# Shaping a nanobody against a bacterial C40 peptidase

An arginine on one of the target's strands offers a binder both a positive charge to pair with and a long side chain to lean on. It belongs to a patch of strands, loops and a little helix on a bacterial C40 family peptidase, approached here by a 119-residue nanobody (VHH). All structures are predicted, and every effect on binding comes from a computed interface score rather than an experiment.

Target sequence: MGDLPAWAAEYVGLPFRPHGRGPDGYDCWGLVRRVLAERWGVDLPGYDGRYATVTDPRIAETIEAEARAWRRVDPAEARPGDVVVLRVLSLPLHTGVLVAPPAFLHVMEGVDSVIDRLDRAHWARRIVGVYRHAALA

Starting nanobody: QVQLVESGGGLVQAGGTLKLSCAASGSISSMVYMAWYRQAPGKQRELVASIMSSGDTDYADSVKGRFTISKDNAENTLYLRMNSLKPEDTAVYYCKATRRLDGYGVIYWGQGTQVTVSS

Computed backbone of the complex, before any changes:
Amino acid sequence: MGDLPAWAAEYVGLPFRPHGRGPDGYDCWGLVRRVLAERWGVDLPGYDGRYATVTDPRIAETIEAEARAWRRVDPAEARPGDVVVLRVLSLPLHTGVLVAPPAFLHVMEGVDSVIDRLDRAHWARRIVGVYRHAALA
Amino acid sequence: QVQLVESGGGLVQAGGTLKLSCAASGSISSMVYMAWYRQAPGKQRELVASIMSSGDTDYADSVKGRFTISKDNAENTLYLRMNSLKPEDTAVYYCKATRRLDGYGVIYWGQGTQVTVSS
């Protein structure tokens, strides 16, 4: 039981698709983009073709080019709409969106989208960062 | 509750090196986030470097390549190694830590240590 916003349930059970930007399925970033666009009116870049794998050096250049749009925040100060970046095996950068911190929404290959919790040990030790878009300020 | 005590500040010539320490009164192995901030006179406090429980680090652009954040869980201490110091690095340096307690974060701040870099 939690104090999740009613709208968060609308994003649960969406299928994963590699490079998916909807409506038929989403990758991790595609889901974040949809949520921020629909709930906060923020139109995030697609970064299409910029991260085929986490080992692609162009992913780092794309993230750095967006550094002024994003501010890193302490996870304890997270707010709804903040984006979490998580480390997974073999270093694909994984993203999700905080819906009611520490609850976050994400989608992974092989699993439909779910609401998970950042404060559970297996996620807490994998946090690369929590980021707030300048438009949410 | 956890207390954070910074040490290692002082006066140093430009180009020099300092190593700051932040000793915690409790375990730091469970901290989600630890960081160094600094505040120069007349300026707002700014993030210098941070380290997540994952081990992932981040640095302000002004210190990248010169400063290194690290921690020692056995000694419950956070470090900031500062190389190639510039007069612009002069500030009070603060340690920050966020503890995860049953899904609720608790934030602690140290009282700061002065770093002065003379030209």

Residues are numbered sequentially along each chain, not by an antibody scheme. Every swap is made in the nanobody, and each variant is built from the running best and compared with it. The nanobody's binding loops are called CDR1, CDR2 and CDR3.

## CDR3 and its neighbours

Problem: What happens when Gly105 to Arg and Ile107 to Leu are combined in CDR3?

Solution: The variant ranks lower. Gly105 only grazes the target's Ala76, while Ile107 rests against Ala76 and Glu77. With the swaps, the complex cannot be modelled reliably. Added bulk or altered branching could be responsible, but the two are not separated.

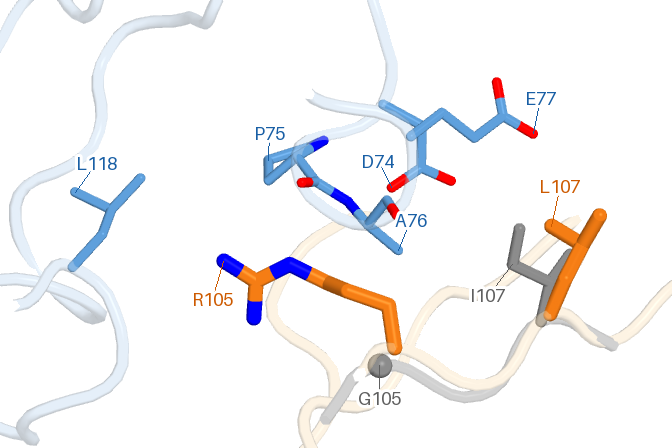
Gly105 to Arg and Ile107 to Leu, overlaid on the earlier pose near Ala76 and Glu77, with old side chains gray, new ones orange and target residues blue. These views use one predicted model apiece and draw its polar contacts as dashes; a bond that most other predictions lack is treated as absent in the text.

Problem: How does Ser50 to Lys in CDR2 fare alongside Gly103 to Pro in CDR3?

Solution: This pair is expected to give a weaker binder. Ser50 hydrogen-bonds to the target's Arg72, and the Gly103 backbone to its Asp119. The variant's placement is uncertain. Lysine would bring like charge toward Arg72, and proline restricts the backbone, so either could hurt.

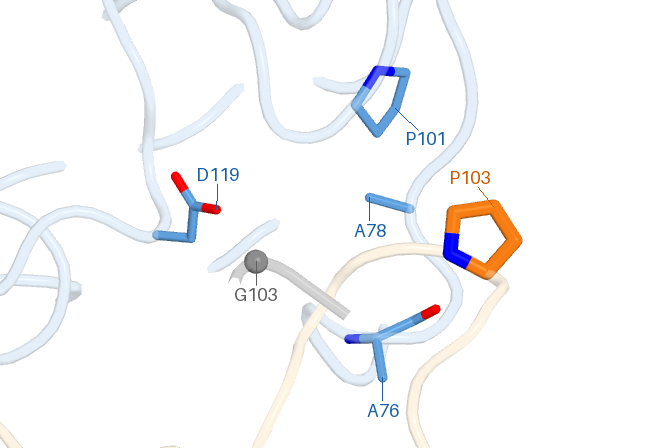
Gly103 to Pro, overlaid on the earlier pose near the target's Ala76 and Asp119.

Problem: What does Asp102 to Tyr do in CDR3?

Solution: It is inferior by the score. Asp102 has only a glancing contact with the target's Asp119, yet the tyrosine variant yields no dependable complex. The contacts do not explain this.

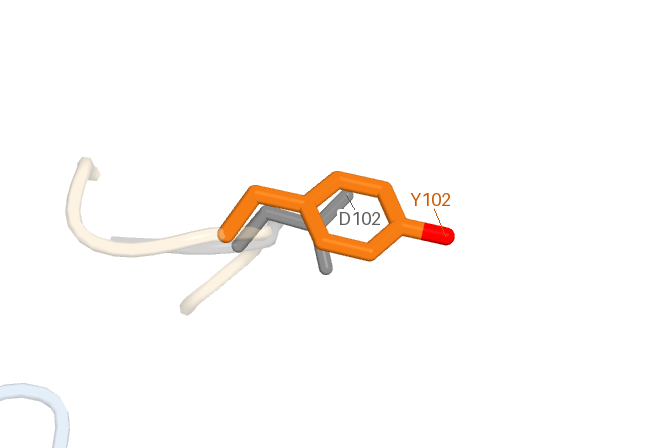
Asp102 to Tyr, with no target residue near enough to draw.

Problem: How does Lys96 to Arg, at the base of CDR3, compare?

Solution: Arginine ranks lower. Lys96 forms salt bridges with the target's Asp74 and Glu77, whereas the variant has no clear binding geometry. Since the charge is unchanged, lysine's compact tip may fit these acids better than arginine's broad, flat one.

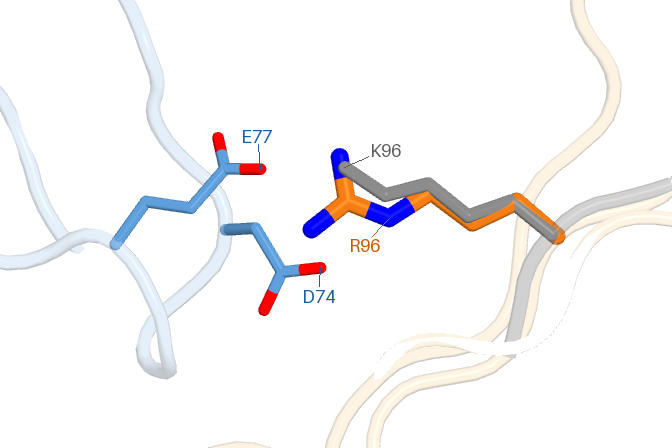
Lys96 to Arg, overlaid on the earlier pose beside the target's Asp74 and Glu77.

Problem: What follows from Tyr33 to His in CDR1 together with Gly105 to Asn in CDR3?

Solution: A weaker binder is predicted. Tyr33 lies against the target's Asp74 and Pro75, and Gly105 brushes Ala76. The new contacts cannot be trusted, and either the smaller ring or the added side chain could be the cause.

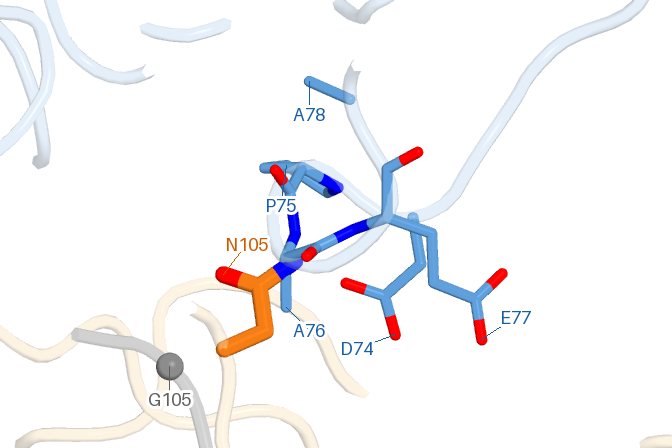
Gly105 to Asn, overlaid on the earlier pose along the target's Asp74 to Ala78 stretch.

Problem: What is the effect of Ile107 to Asn in CDR3?

Solution: The score puts it lower. Ile107 supplies a nonpolar surface to the target's Ala76 and Glu77, and with asparagine the prediction loses confidence. A polar amide is probably a poor substitute for that packing.

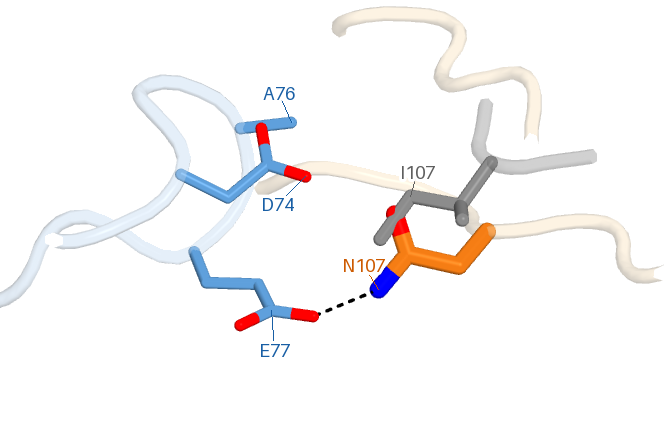
Ile107 to Asn near the target's Asp74, Ala76 and Glu77.

## CDR2 beside the target's Ile127

Problem: How does Ser54 to Tyr perform?

Solution: It is expected to bind more weakly. Ser54 hydrogen-bonds to the backbone of the target's Ile127, while the tyrosine variant finds no convincing position. So close to the target's main chain, a ring may lack room.

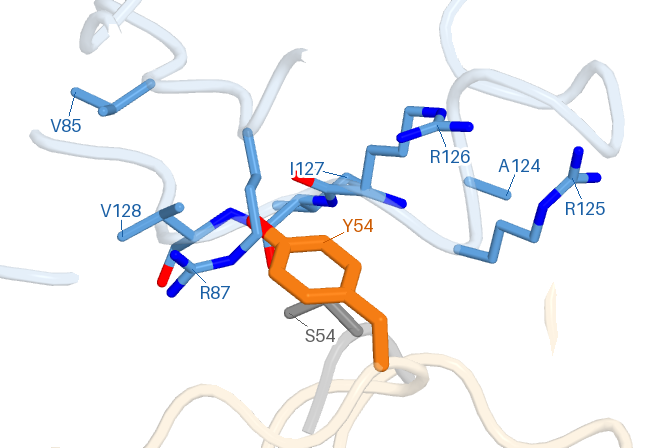
Ser54 to Tyr, overlaid on the earlier pose near the target's Arg87, Arg126, Ile127 and Val128.

Problem: And Ser54 to Trp?

Solution: Tryptophan also ranks lower. Serine's bond to the target's Ile127 again gives way to an uncertain model, consistent with a space too tight for large side chains.

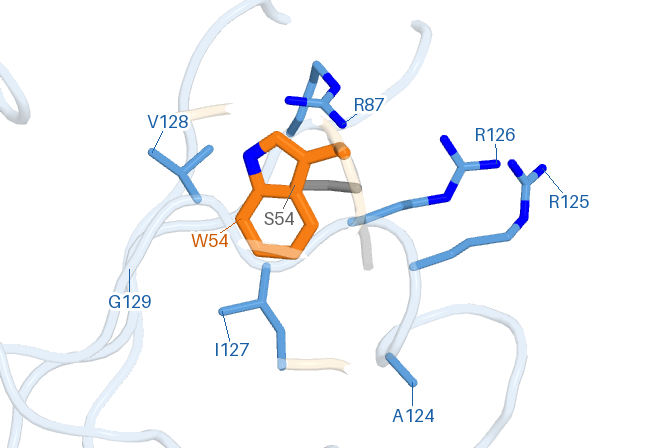
Ser54 to Trp beside the target's Arg87, Arg126, Ile127 and Val128.

## CDR1 and the middle of CDR3

Problem: What comes of Tyr33 to Lys in CDR1?

Solution: The variant is inferior by the score, and its pose is unreliable. Lysine could in principle pair with the target's Asp74, but the result suggests that tyrosine's flat face against Asp74 and Pro75 matters more.

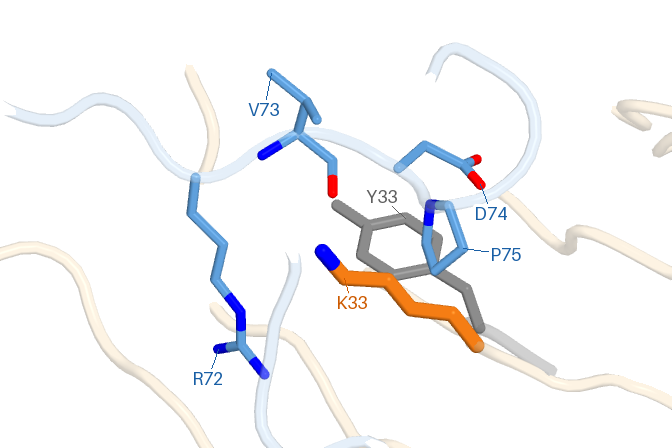
Tyr33 to Lys, overlaid on the earlier pose near the target's Asp74 and Pro75.

Problem: Where does Asp102 to Ala land?

Solution: It ranks lower, with no trustworthy complex. Both a large and a small replacement now lose, although Asp102 scarcely reaches the target's Asp119. The aspartate might help shape CDR3, but the contacts cannot settle that.

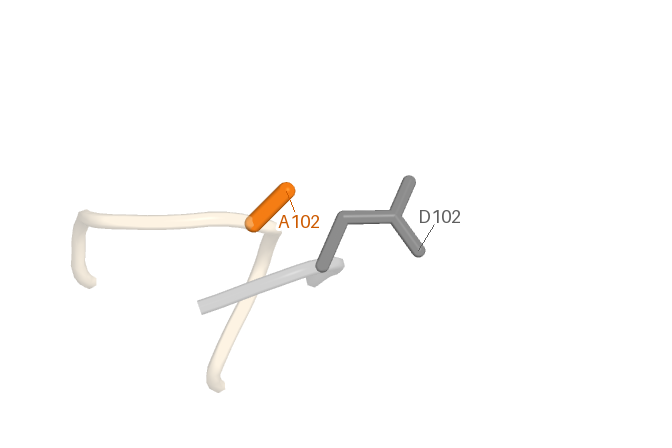
Asp102 to Ala, overlaid on the earlier pose, with no target residue in drawing range.

Problem: What about Tyr33 to Arg in CDR1 with Asp56 to Tyr in CDR2?

Solution: The expectation is a weaker binder. The swaps remove the ring lying on the target's Asp74 and Pro75, and an acid that pairs with its Arg87 and touches Val128. No well-defined complex emerges, and neither loss can be singled out.

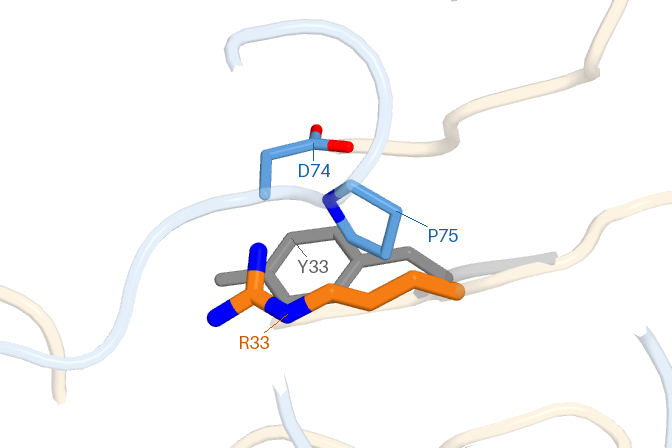
Tyr33 to Arg, overlaid on the earlier pose beside the target's Asp74 and Pro75.

## CDR2 and CDR3 across the site

Problem: How does Ser54 to Ala in CDR2 compare?

Solution: Alanine ranks higher and joins the running best. Where serine bonded to the backbone of the target's Ile127, Ala54 makes a backbone-to-backbone hydrogen bond with it and nestles against Arg126 and Val128. The nanobody's Val32 also gains contact with Ala124, and its Met52 with Val128 and Gly129. Given the tyrosine and tryptophan results, a small side chain seems to let the loop sit closer.

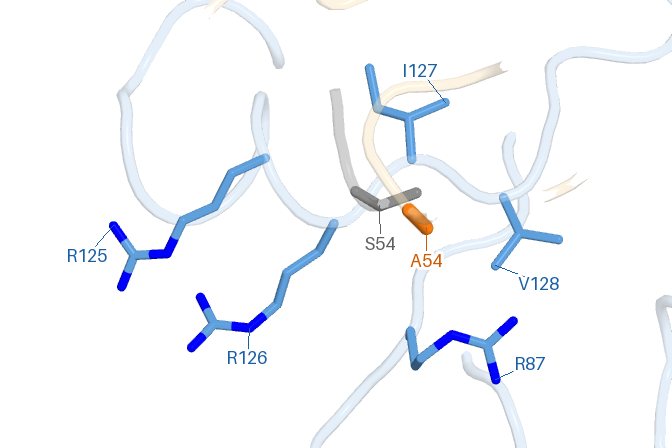
Ser54 to Ala beside the target's Arg126, Ile127 and Val128.

Problem: What does Arg100 to Tyr do in CDR3?

Solution: This variant is expected to be a much stronger binder and becomes the running best. Arg100 hydrogen-bonds to the backbone of the target's Pro75 and lies against Pro102 and Asp119. Tyr100 gives up that bond, keeps the packing and adds Leu118. Elsewhere, the nanobody's Val32 now meets Pro75, Ala54 presses on Ile127, and Thr98 on Asp74. An aromatic ring probably suits the proline and leucine surface better than a flexible, charged chain.

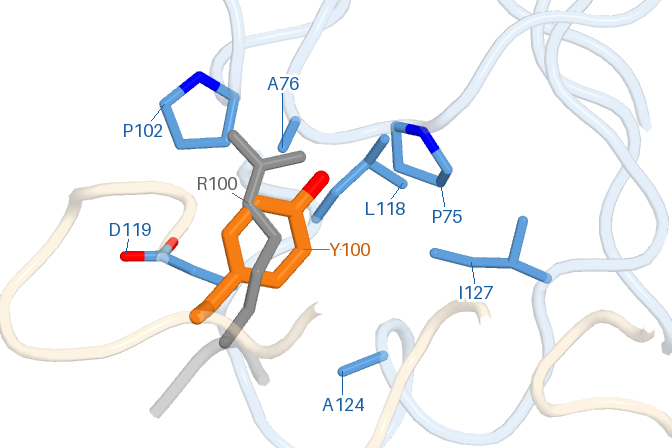
Arg100 to Tyr near the target's Pro75, Pro102, Leu118 and Asp119.

Problem: How do Met52 to Phe in CDR2 and Thr98 to Ser in CDR3 fare together?

Solution: The pair is superior by the score, and both swaps are carried forward. Phe52 covers the same target residues as methionine: Arg72, Pro75, Ile127, Val128 and Gly129. Ser98 retains threonine's hydrogen bond to Asp74 but loses the packing on Asp74 and Ala76. The nanobody's Tyr100 now leans on Pro75 and hydrogen-bonds to its backbone. The ring may fill its space better, or serine may make room, so the credit stays with the pair.

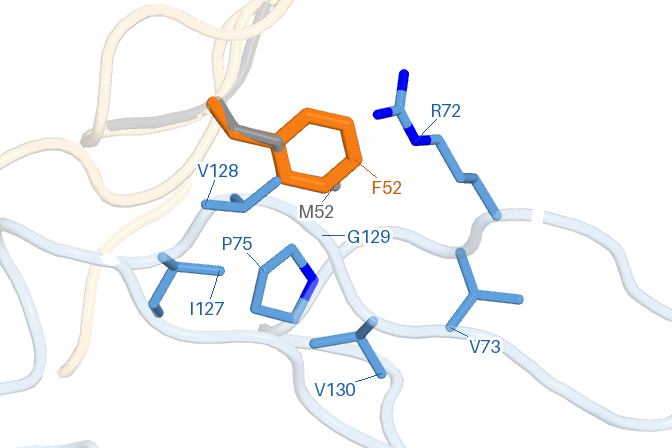
Met52 to Phe among the target's Arg72, Pro75, Ile127, Val128 and Gly129.

Problem: What is the effect of Thr57 to Val in CDR2?

Solution: It ranks about level, so the running best keeps threonine. The Thr57 backbone hydrogen-bonds to the target's Arg72, which the similarly shaped Val57 only skims. That bond appears to contribute little.

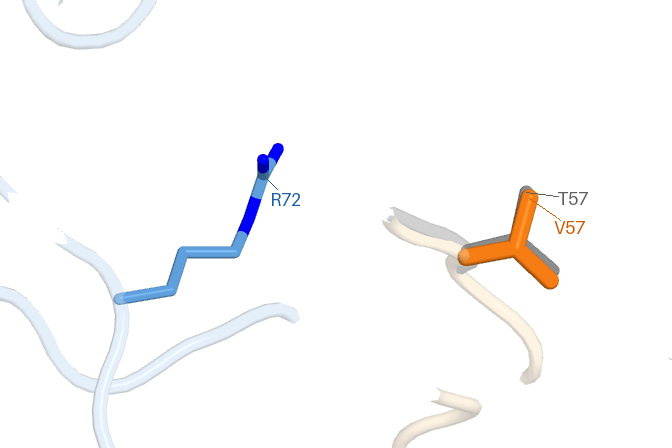
Thr57 to Val beside the target's Arg72.

Problem: What happens with Gly103 to Pro by itself?

Solution: It ranks far lower and is dropped. Gly103 by now only brushes the target's Met1, Pro102, Arg117 and Asp119, yet proline leaves the complex unresolved. CDR3 probably needs a backbone shape that glycine allows and proline forbids.

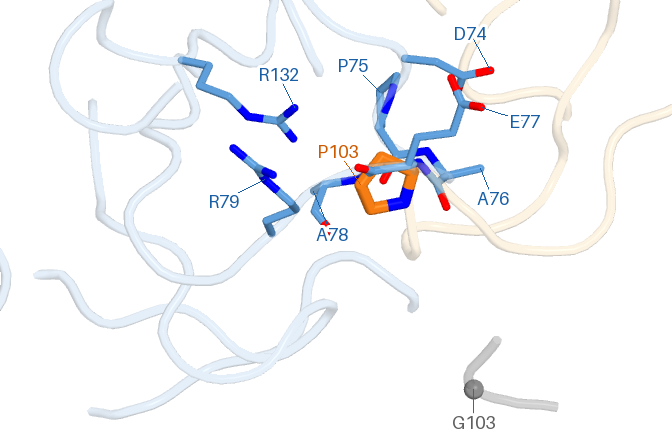
Gly103 to Pro, overlaid on the earlier pose near the target's Asp74 to Arg79 stretch.

## The assembled interface

The best design carries Met52 to Phe, Ser54 to Ala, Thr98 to Ser and Arg100 to Tyr. It ranks far higher than the starting nanobody, and its interface is predicted with confidence.

Final nanobody: QVQLVESGGGLVQAGGTLKLSCAASGSISSMVYMAWYRQAPGKQRELVASIFSAGDTDYADSVKGRFTISKDNAENTLYLRMNSLKPEDTAVYYCKASRYLDGYGVIYWGQGTQVTVSS

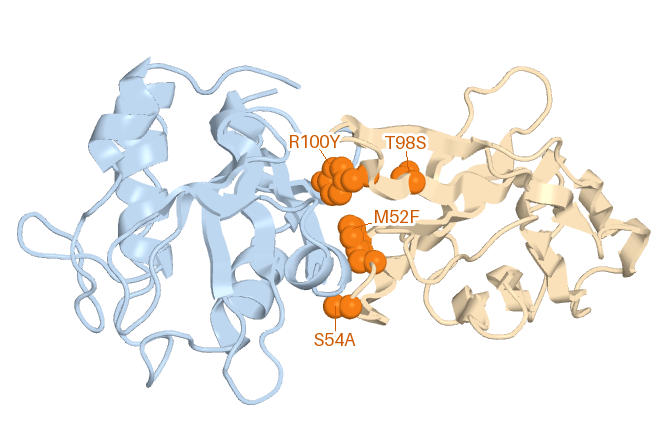
The whole final complex, with the target pale blue, the nanobody pale orange and the side chains that differ from the start as orange spheres.

## What this target wants

The predictions favor aromatic rings around the target's Pro75. The nanobody's Tyr100, the clearest single gain, also reaches Pro102, Leu118 and Asp119. Its Tyr33 covers Asp74 and Pro75, and its Phe52, tested only with Ser98, spans from Arg72 to Gly129. Beside the target's Ile127 they favor a small residue, Ala54, with the neighbouring Ser53 bonding to the backbone of Ala124 and Ile127.

Complementary charges complete the modelled interface. The nanobody's Lys96 pairs with Asp74 and Glu77, its Asp56 with Arg87, and its Asp58 with Arg72, though neither acid is tested alone. Its Ser98 offers a hydroxyl to Asp74, and its Ile107 a nonpolar surface to Glu77.

In the nanobody, the predictions argue against large rings at 54, lysine at 33, arginine at 96, asparagine at 107 and proline at 103. They also favor keeping Asp102, even though it hardly meets the target.